# Substitutions in a nanobody against a polyketide cyclase

The target was a polyketide cyclase from Actinomycetes.

Target sequence: MIEVTRTAKAAPERVWALLSDIEKWPALLPTFNQITRLDGTGPIGIGTKFDVRQPGLPKAVYQITDWEPGKLFTWQSQAPGVVTTASHRVEPTADGTRIVLTLDWTGPLARISTLLLGRKARRYVSSEAEHIAQAAEDGEGTD

Starting nanobody, numbered sequentially along the chain: QVQLVESGGGLVQPGRSLRLSCAASGYDFSLLFMAWYRQAPGKQRELVASISDDGITYYADSVKGRFTISRDNGKNTVYLQMNSLKPEDTAVYYCNVFFNDYWGQGTQVTVSS

Computed backbone of the complex, before any changes:
């Protein structure tokens, strides 16, 4: 399991607004080329699906499996022999926000997936945390 | 769509070598994670070797030290060098894009005296 933390000098609500606006990630995060919502235009929640395209990775469909506004969301992608689970948590701190991003592989091919993908995935997750934190800090007081 | 074409199979005697090739098209090969699987008669398809886009490799214990997976991104091709072949290596060998359901048609390898 990969876990990355990054603090941001920005309100937790502002960090969550950036983090939860998933369709805007390609404009914000260099680790995403395209994200397309597959299931209409209603509020995002458990079951919402996205077609996700990232540099150097096959396209994947991620589905929301946990949605706690202002706090946490989790999504999963299923591939032959492996499930990818990623969580995105926002935690208030005394002077801002802690961003906690996790990524885990489960299934028969999980150990092989960790071997083959682990370094790239850690780099991508670290980049995501950094860019969310920076965008939140840059936009502080403008929302 | 990714298209995968395996070649290089054949009938060989135990102890000899074969080199399998898999040509990929319809996608940026330099971004793909590639794998070789095999399926012997009456058995389930099993992972033999895989290689990441940046060259990290995995081998099943049954082939470790004898088989080498490699890639040539300039030719959009992944290879499986199979040395010291044993009758137990007899199978149809399949090229696969790892994490995806893209498969080649397979190439038969038969190791028999």
């Amino acid at each position: 399991m990969i876990e990355v933390t990054r603090t941001a000098k920005a309100a937790p609500e502002r960090v969550w607004a950036l983090l939860s606006d998933i369709e805007k990630w390609p404009a914000l995060l260099p680790t995403f080329n395209q994200i397309t919502r597959l299931d209409g235009t209603g509020p995002i929640g458990i079951g919402t699906k996205f077609d996700v395209r990232q540099p150097g990775l096959p396209k994947a469909v991620y589905q929301i499996t946990d949605w706690e506004p202002g706090k946490l969301f989790t999504w999963q992608s299923q591939a032959p022999g492996v499930v990818t689970t990623a969580s995105h948590r926002v935690e208030p701190t005394a002077d801002g926000t802690r961003i906690v991003l996790t990524l885990d592989w489960t299934g028969p091919l999980a150990r092989i997936s960790t071997l083959l993908l682990g370094r790239k995935a850690r780099r991508y997750v670290s980049s995501e945390a950094e860019h969310i934190a920076q965008a939140a800090e840059d936009g502080e007081g403008t929302d | 769509q990714v298209q995968l074409v395996e070649s290089g199979g054949g009938l060989v005697q135990p102890g000899r070598s074969l080199r399998l090739s898999c040509a990929a098209s319809g996608y940026d090969f330099s971004l793909l994670f590639m794998a070789w699987y095999r399926q012997a008669p009456g058995k389930q398809r099993e992972l033999v070797a895989s290689i990441s886009d940046d060259g990290i490799t995995y081998y099943a214990d049954s082939v470790k030290g004898r088989f080498t997976i490699s890639r040539d991104n300039g030719k959009n091709t992944v290879y499986l060098q199979m040395n010291s072949l044993k009758p137990e290596d007899t199978a149809v060998y399949y090229c696969n894009v790892f994490f995806n359901d893209y498969w080649g048609q397979g190439t038969q390898v038969t190791v028999s005296s």

Every complex described here was modeled, and every binding outcome is a prediction rather than a measurement.

## 1. Phenylalanine 98 to threonine

Changing the binder's phenylalanine 98 to threonine was predicted to be strongly unfavorable for binding. In the starting design, the first parent sequence, this CDR3 ring lay against target Leu109, Ile112 and Leu116. The candidate could not be placed reliably on the target. Threonine is short and partly polar, so it probably could not cover these nonpolar side chains. Phe98 stayed.

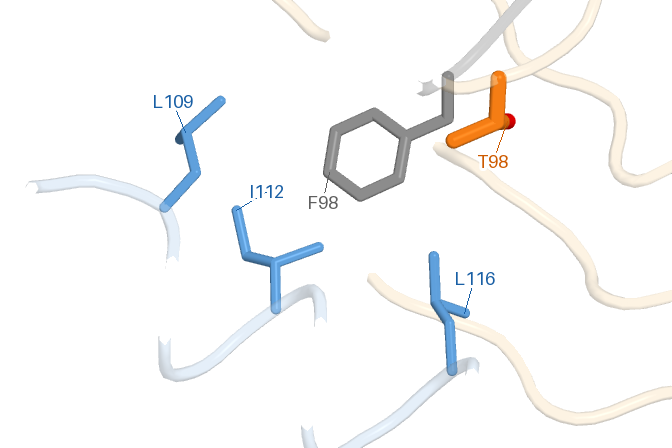
Phenylalanine 98 to threonine, with the old side chain in gray, the new one in orange, and target Leu109, Ile112 and Leu116 in blue. Here and below, any dashes link polar atoms that lie close in one sampled model; the text counts only contacts that most of the models share.

## 2. Threonine 57 to tyrosine

Against the parent sequence, the threonine 57 to tyrosine candidate roughly tied on predicted affinity. Thr57, in CDR2, only grazed target Leu115, and tyrosine did little more, brushing Leu115 and Leu116. A salt bridge appeared between binder Asp54 and target Arg119 without any net benefit. The larger ring apparently found little surface to bury, and the substitution was not kept.

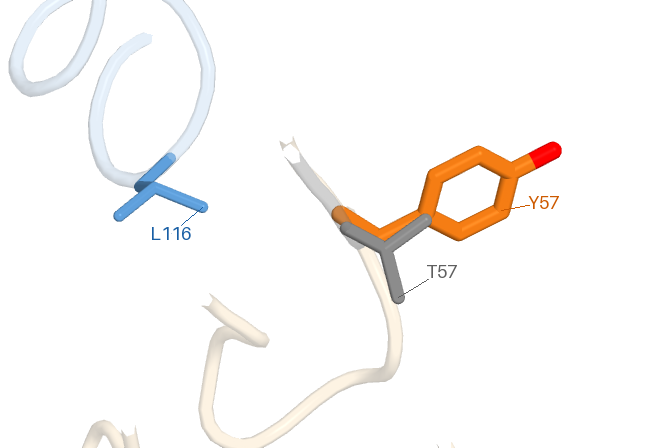
Threonine 57 to tyrosine, shown with target Leu116.

## 3. Serine 52 to proline

With serine 52 changed to proline, the binder was predicted to hold the target far less firmly. Ser52, in CDR2, made only marginal contact with target Leu116, and the candidate gave no dependable complex. So faint a contact hardly explains the loss. Proline restricts the backbone and removes an amide hydrogen, so it may have distorted the loop. Ser52 was retained.

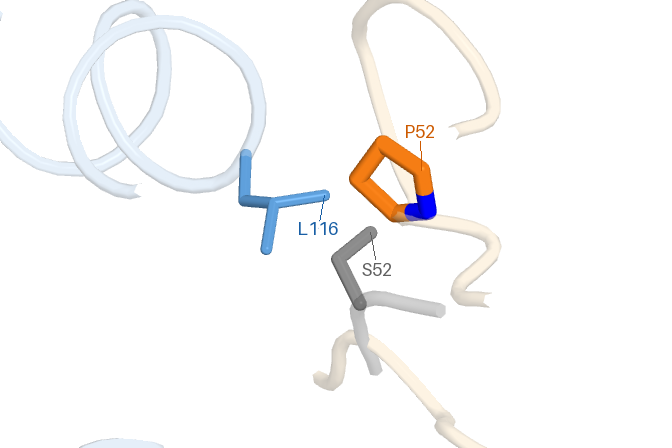
Serine 52 to proline, shown with target Leu116.

## 4. Phenylalanine 33 to tyrosine

The substitution of phenylalanine 33 to tyrosine improved predicted binding. In CDR1, Phe33 had rested on target Leu116 and Leu117. Tyrosine preserved those helix contacts, added packing against Leu57 and Pro58 in a target loop, and formed a hydrogen bond to the backbone of Gly56. A ring tipped with a hydroxyl seemed well suited to a spot where nonpolar side chains meet exposed backbone. This candidate became the parent sequence.

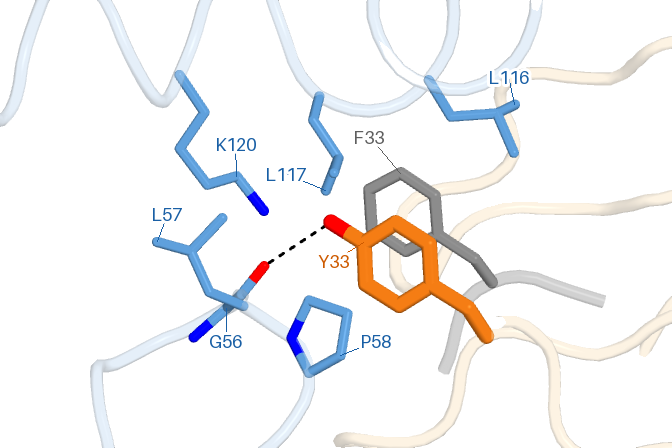
Phenylalanine 33 to tyrosine, among target Gly56, Leu57, Pro58, Leu116, Leu117 and Lys120.

## 5. Phenylalanine 99 to methionine

Here, changing phenylalanine 99 to methionine sharply lowered predicted binding. Phe99, in CDR3, had nestled among target Pro58, Val82, Ser113 and Leu117, spanning loop, strand and helix. No trustworthy arrangement emerged for the candidate. Methionine is also hydrophobic, which suggested that the site depended on the breadth and rigidity of a ring. The parent sequence kept Phe99.

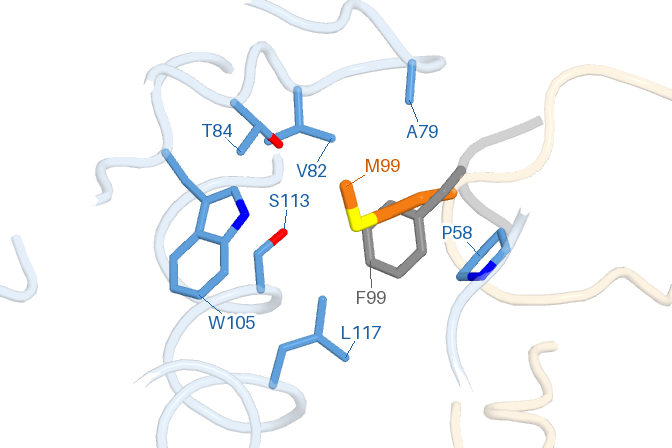
Phenylalanine 99 to methionine, with target residues including Pro58, Val82, Ser113 and Leu117.

## 6. Phenylalanine 98 to tyrosine

For binding to the target, phenylalanine 98 to tyrosine was computed to be highly unfavorable. Phe98 had covered target Leu109, Ile112 and Leu116, whereas the candidate's position was too uncertain to assign contacts. The only chemical difference was a hydroxyl, which may have been costly to strip of water on such a nonpolar patch. The substitution was dropped.

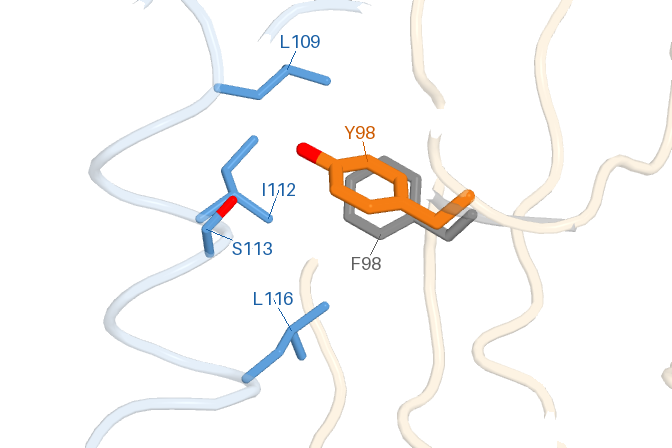
Phenylalanine 98 to tyrosine, overlaid on the parent's pose beside target Leu109, Ile112, Ser113 and Leu116.

## 7. Serine 50 to arginine

The serine 50 to arginine candidate lost heavily to the parent sequence on predicted affinity. Ser50, in CDR2, lay just within reach of target Ile112 and Leu116. With arginine, no convincing complex was obtained. A long, charged side chain plausibly had neither room nor an acidic partner against this face of the helix. Ser50 remained.

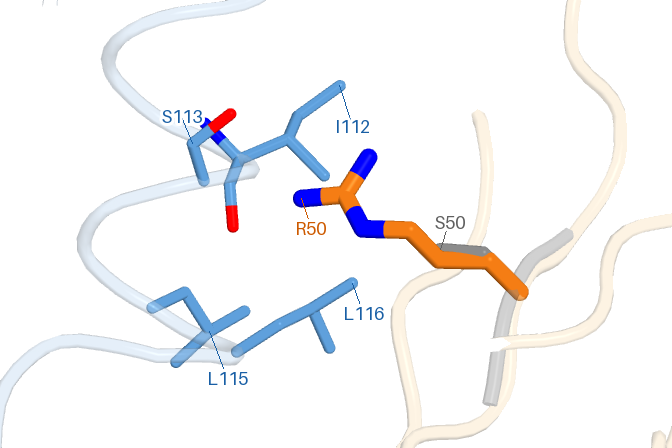
Serine 50 to arginine, overlaid on the parent's pose beside target Ile112, Ser113, Leu115 and Leu116.

## 8. Asparagine 100 to tyrosine

With asparagine 100 changed to tyrosine, the modeled binder held the target more firmly. Asn100, in CDR3, had only skimmed target Lys59 and Pro80. Tyrosine settled against Pro58 and Lys59 and made a hydrogen bond to the Lys59 backbone. Aromatic rings pair well with proline and with the aliphatic stem of lysine, which likely helped secure this target loop. The new parent sequence carried Tyr33 and Tyr100.

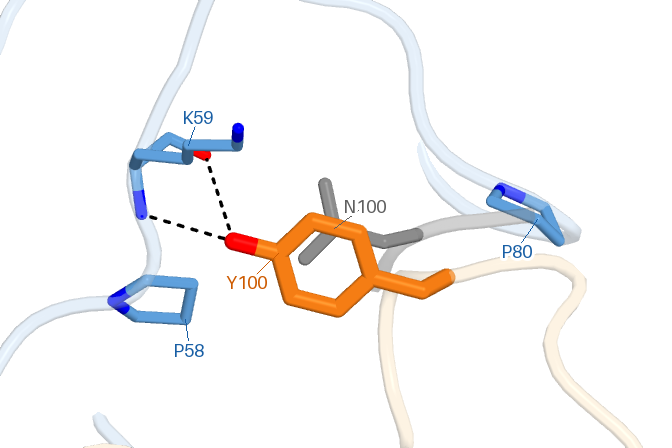
Asparagine 100 to tyrosine, near target Pro58, Lys59 and Pro80.

## 9. Phenylalanine 98 to tyrosine, alongside Tyr100

On the updated parent sequence, phenylalanine 98 to tyrosine weakened predicted binding. This time the contacts could be read. Like phenylalanine, tyrosine lay on target Leu109, Ile112 and Leu116, and it added hydrogen bonds to Ser113 and the Leu109 backbone. Those bonds perhaps failed to repay the cost of removing water from the hydroxyl, a reminder that extra contacts need not help. Phe98 stayed.

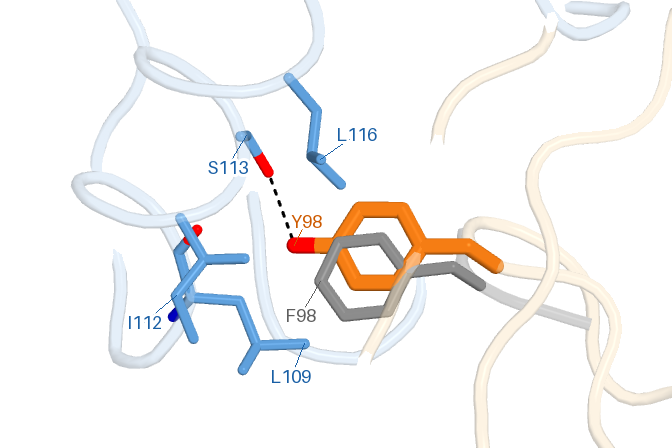
Phenylalanine 98 to tyrosine, with target Leu109, Ile112, Ser113 and Leu116.

## 10. Phenylalanine 99 to methionine, alongside Tyr100

In this setting, phenylalanine 99 to methionine greatly lowered computed binding. The parent's ring contacted target Pro58, Ala79, Val82, Ser113 and Leu117, and the methionine candidate again lacked a credible placement. The neighboring Tyr100 apparently could not compensate for losing that ring, and the substitution was discarded.

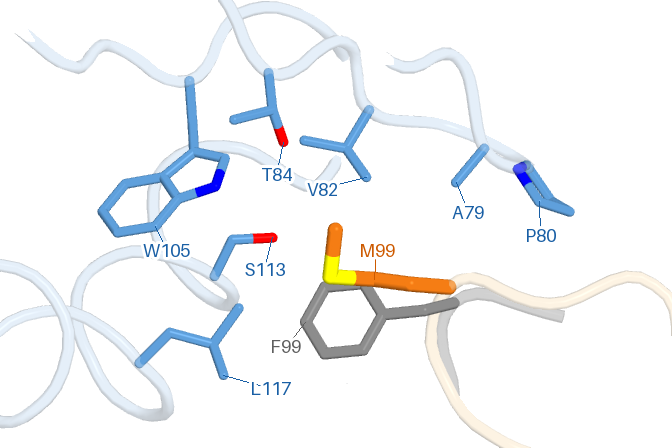
Phenylalanine 99 to methionine, with target residues including Ala79, Val82, Ser113 and Leu117.

## 11. Tyrosine 58 to aspartate

The prediction for tyrosine 58 to aspartate was unfavorable. Binder Tyr58, in CDR2, had leaned on target Ile112 and Leu115. Aspartate still contacted both and gained a salt bridge to target Arg111, but binder Ile56 lost its packing against target Leu116. The charge pair was probably a poor exchange for broad nonpolar coverage of the helix. Tyr58 was retained.

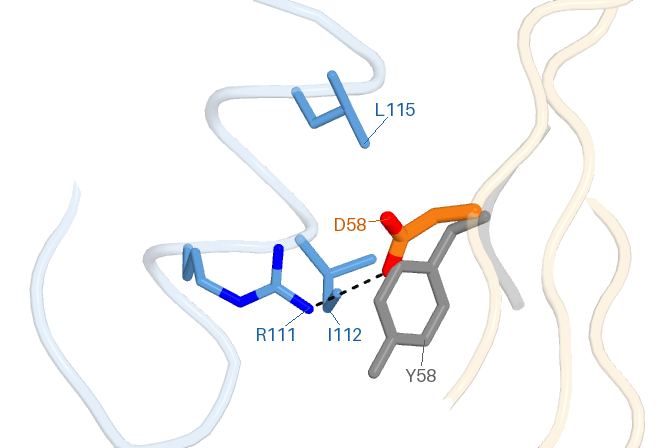
Tyrosine 58 to aspartate, beside target Arg111, Ile112 and Leu115.

## 12. Tyrosine 33 to glutamate

Against the parent sequence, the tyrosine 33 to glutamate candidate fell far behind on predicted affinity. Tyr33 had packed against target Pro58, Leu116 and Leu117, with hydrogen bonds to the Gly56 backbone and, in this parent, to Lys120. Glutamate kept the leucine contacts and formed a salt bridge with Lys120, but let go of the loop.

Elsewhere, binder Leu31 gained packing against target Pro55 and Gly56 and a backbone hydrogen bond to Lys120, while binder Ile56, Phe98 and Phe99 lost their packing against target Leu116, Leu109 and Pro58, respectively. A charge beside the leucines may have unsettled the wider interface. Tyr33 stayed.

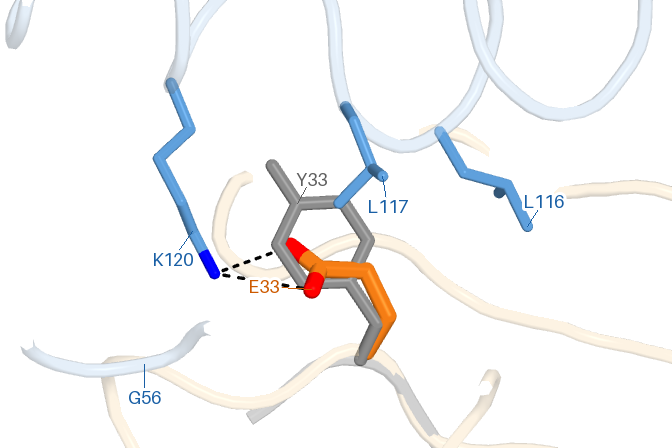
Tyrosine 33 to glutamate, with the parent overlaid on the new pose near target Gly56, Leu116, Leu117 and Lys120.

## 13. Serine 52 to tryptophan

With serine 52 changed to tryptophan, the binder was expected to grip the target much less firmly. By this stage Ser52 sat directly against target Leu116. The candidate had no well-defined binding position, so crowding by the bulky indole was only an inference. Together with the proline result, this suggested a need for a small residue that leaves the loop undisturbed. Ser52 remained.

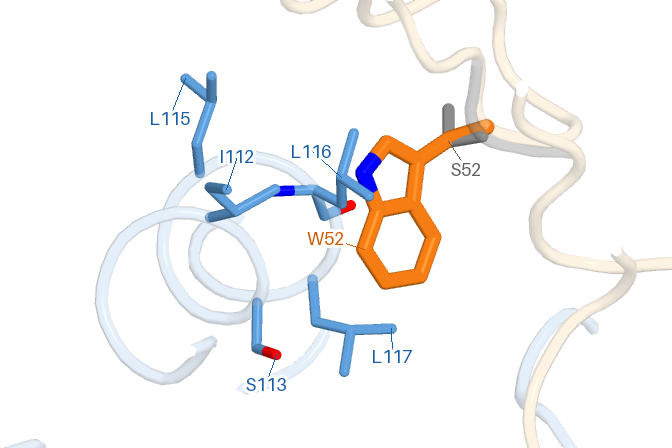
Serine 52 to tryptophan, overlaid on the parent's pose beside target Ile112, Ser113, Leu115, Leu116 and Leu117.

## 14. Tyrosine 33 to serine

Changing tyrosine 33 to serine weakened modeled binding. Serine scarcely reached target Leu117, giving up the ring's packing and the hydrogen bonds to Gly56 and Lys120. New contacts from binder Leu31, Phe98 and Asp101 to target Gly56, Ser113 and Pro80, respectively, did not make up the difference. The hydroxyl seemed useful only with a ring to carry it across the gap. The loss was milder than with glutamate, perhaps because serine is uncharged. Tyr33 was kept.

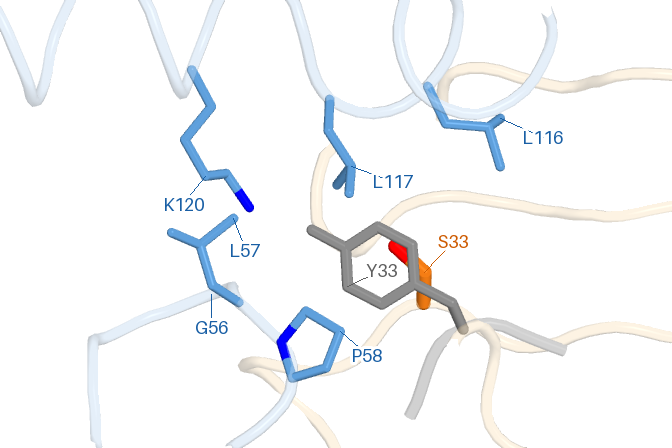
Tyrosine 33 to serine, among target Gly56, Leu57, Pro58, Leu116, Leu117 and Lys120.

## 15. Aspartate 101 to asparagine

Here, aspartate 101 to asparagine kept predicted binding about steady. Either side chain at this CDR3 position made only glancing contact with target Pro80. The negative charge therefore seemed to matter little at the rim of the interface, and the parent sequence was left unchanged.

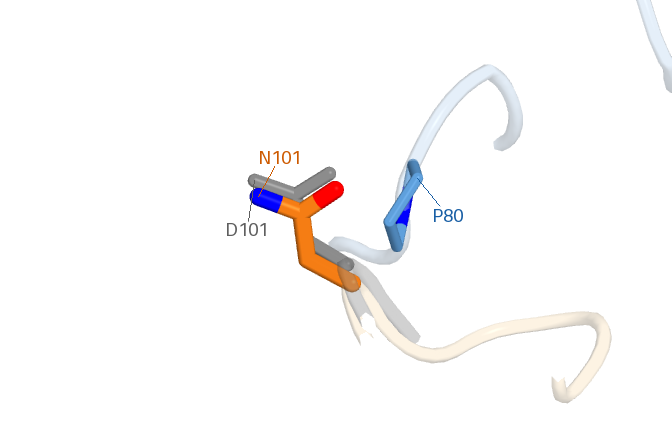
Aspartate 101 to asparagine, shown with target Pro80.

## 16. Leucine 31 to glutamate

Leucine 31 to glutamate was predicted to be favorable for binding. Leu31, in CDR1, had brushed target Gly56, and glutamate made similarly faint contacts with Gln54, Gly56 and Leu57, which do not explain the gain. Binder Tyr27, however, acquired a hydrogen bond to target Lys59, so the benefit may have come indirectly through an adjustment of CDR1. The substitution was carried forward.

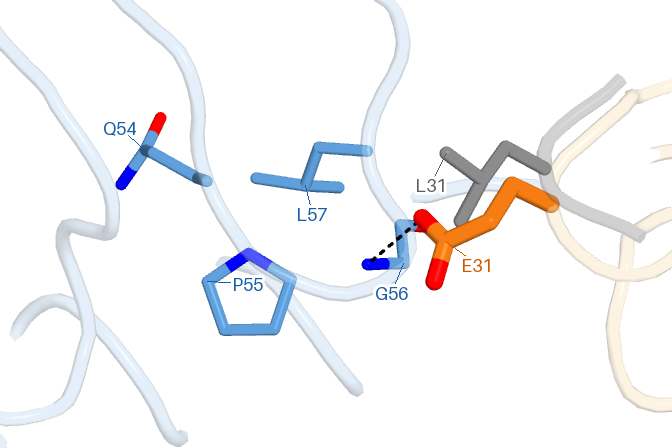
Leucine 31 to glutamate, near target Gln54, Pro55, Gly56 and Leu57.

## What the predictions favored

The best design combined phenylalanine 33 to tyrosine, asparagine 100 to tyrosine and leucine 31 to glutamate. Its predicted binding was far better than that of the starting nanobody, and its interface was modeled with confidence.

Final sequence: QVQLVESGGGLVQPGRSLRLSCAASGYDFSELYMAWYRQAPGKQRELVASISDDGITYYADSVKGRFTISRDNGKNTVYLQMNSLKPEDTAVYYCNVFFYDYWGQGTQVTVSS

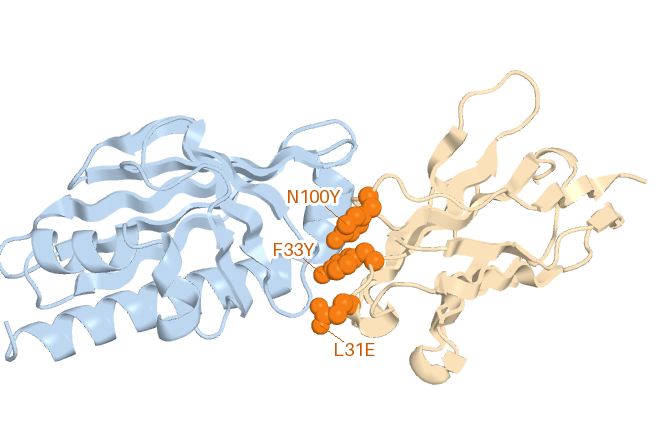
The whole final complex, with the target in pale blue, the binder in pale orange, and side chains that differ from the start as orange spheres.

The predictions favored aromatic coverage of the target's nonpolar surface from Leu109 to Leu117. Binder positions 98 and 99 did best as phenylalanine, and position 58 as tyrosine. Binder Leu47 and Ile56 extended that coverage and Asp53 paired with target Lys120, although these positions were never varied. Small serines at binder positions 50 and 52 fared far better than the replacements tried.

The gains came along the target loop from Gln54 to Lys59. Tyrosines at binder positions 33 and 100 each combined packing against Pro58 with a hydrogen bond to the loop's backbone. Glutamate was preferred to leucine at binder position 31, for less certain reasons.

The predictions argued against removing the binder's rings at 33, 58, 98 or 99, adding a hydroxyl at 98, and placing arginine at 50 or proline or tryptophan at 52. They favored polar contacts added around an intact hydrophobic core over salt bridges gained at the expense of an aromatic ring.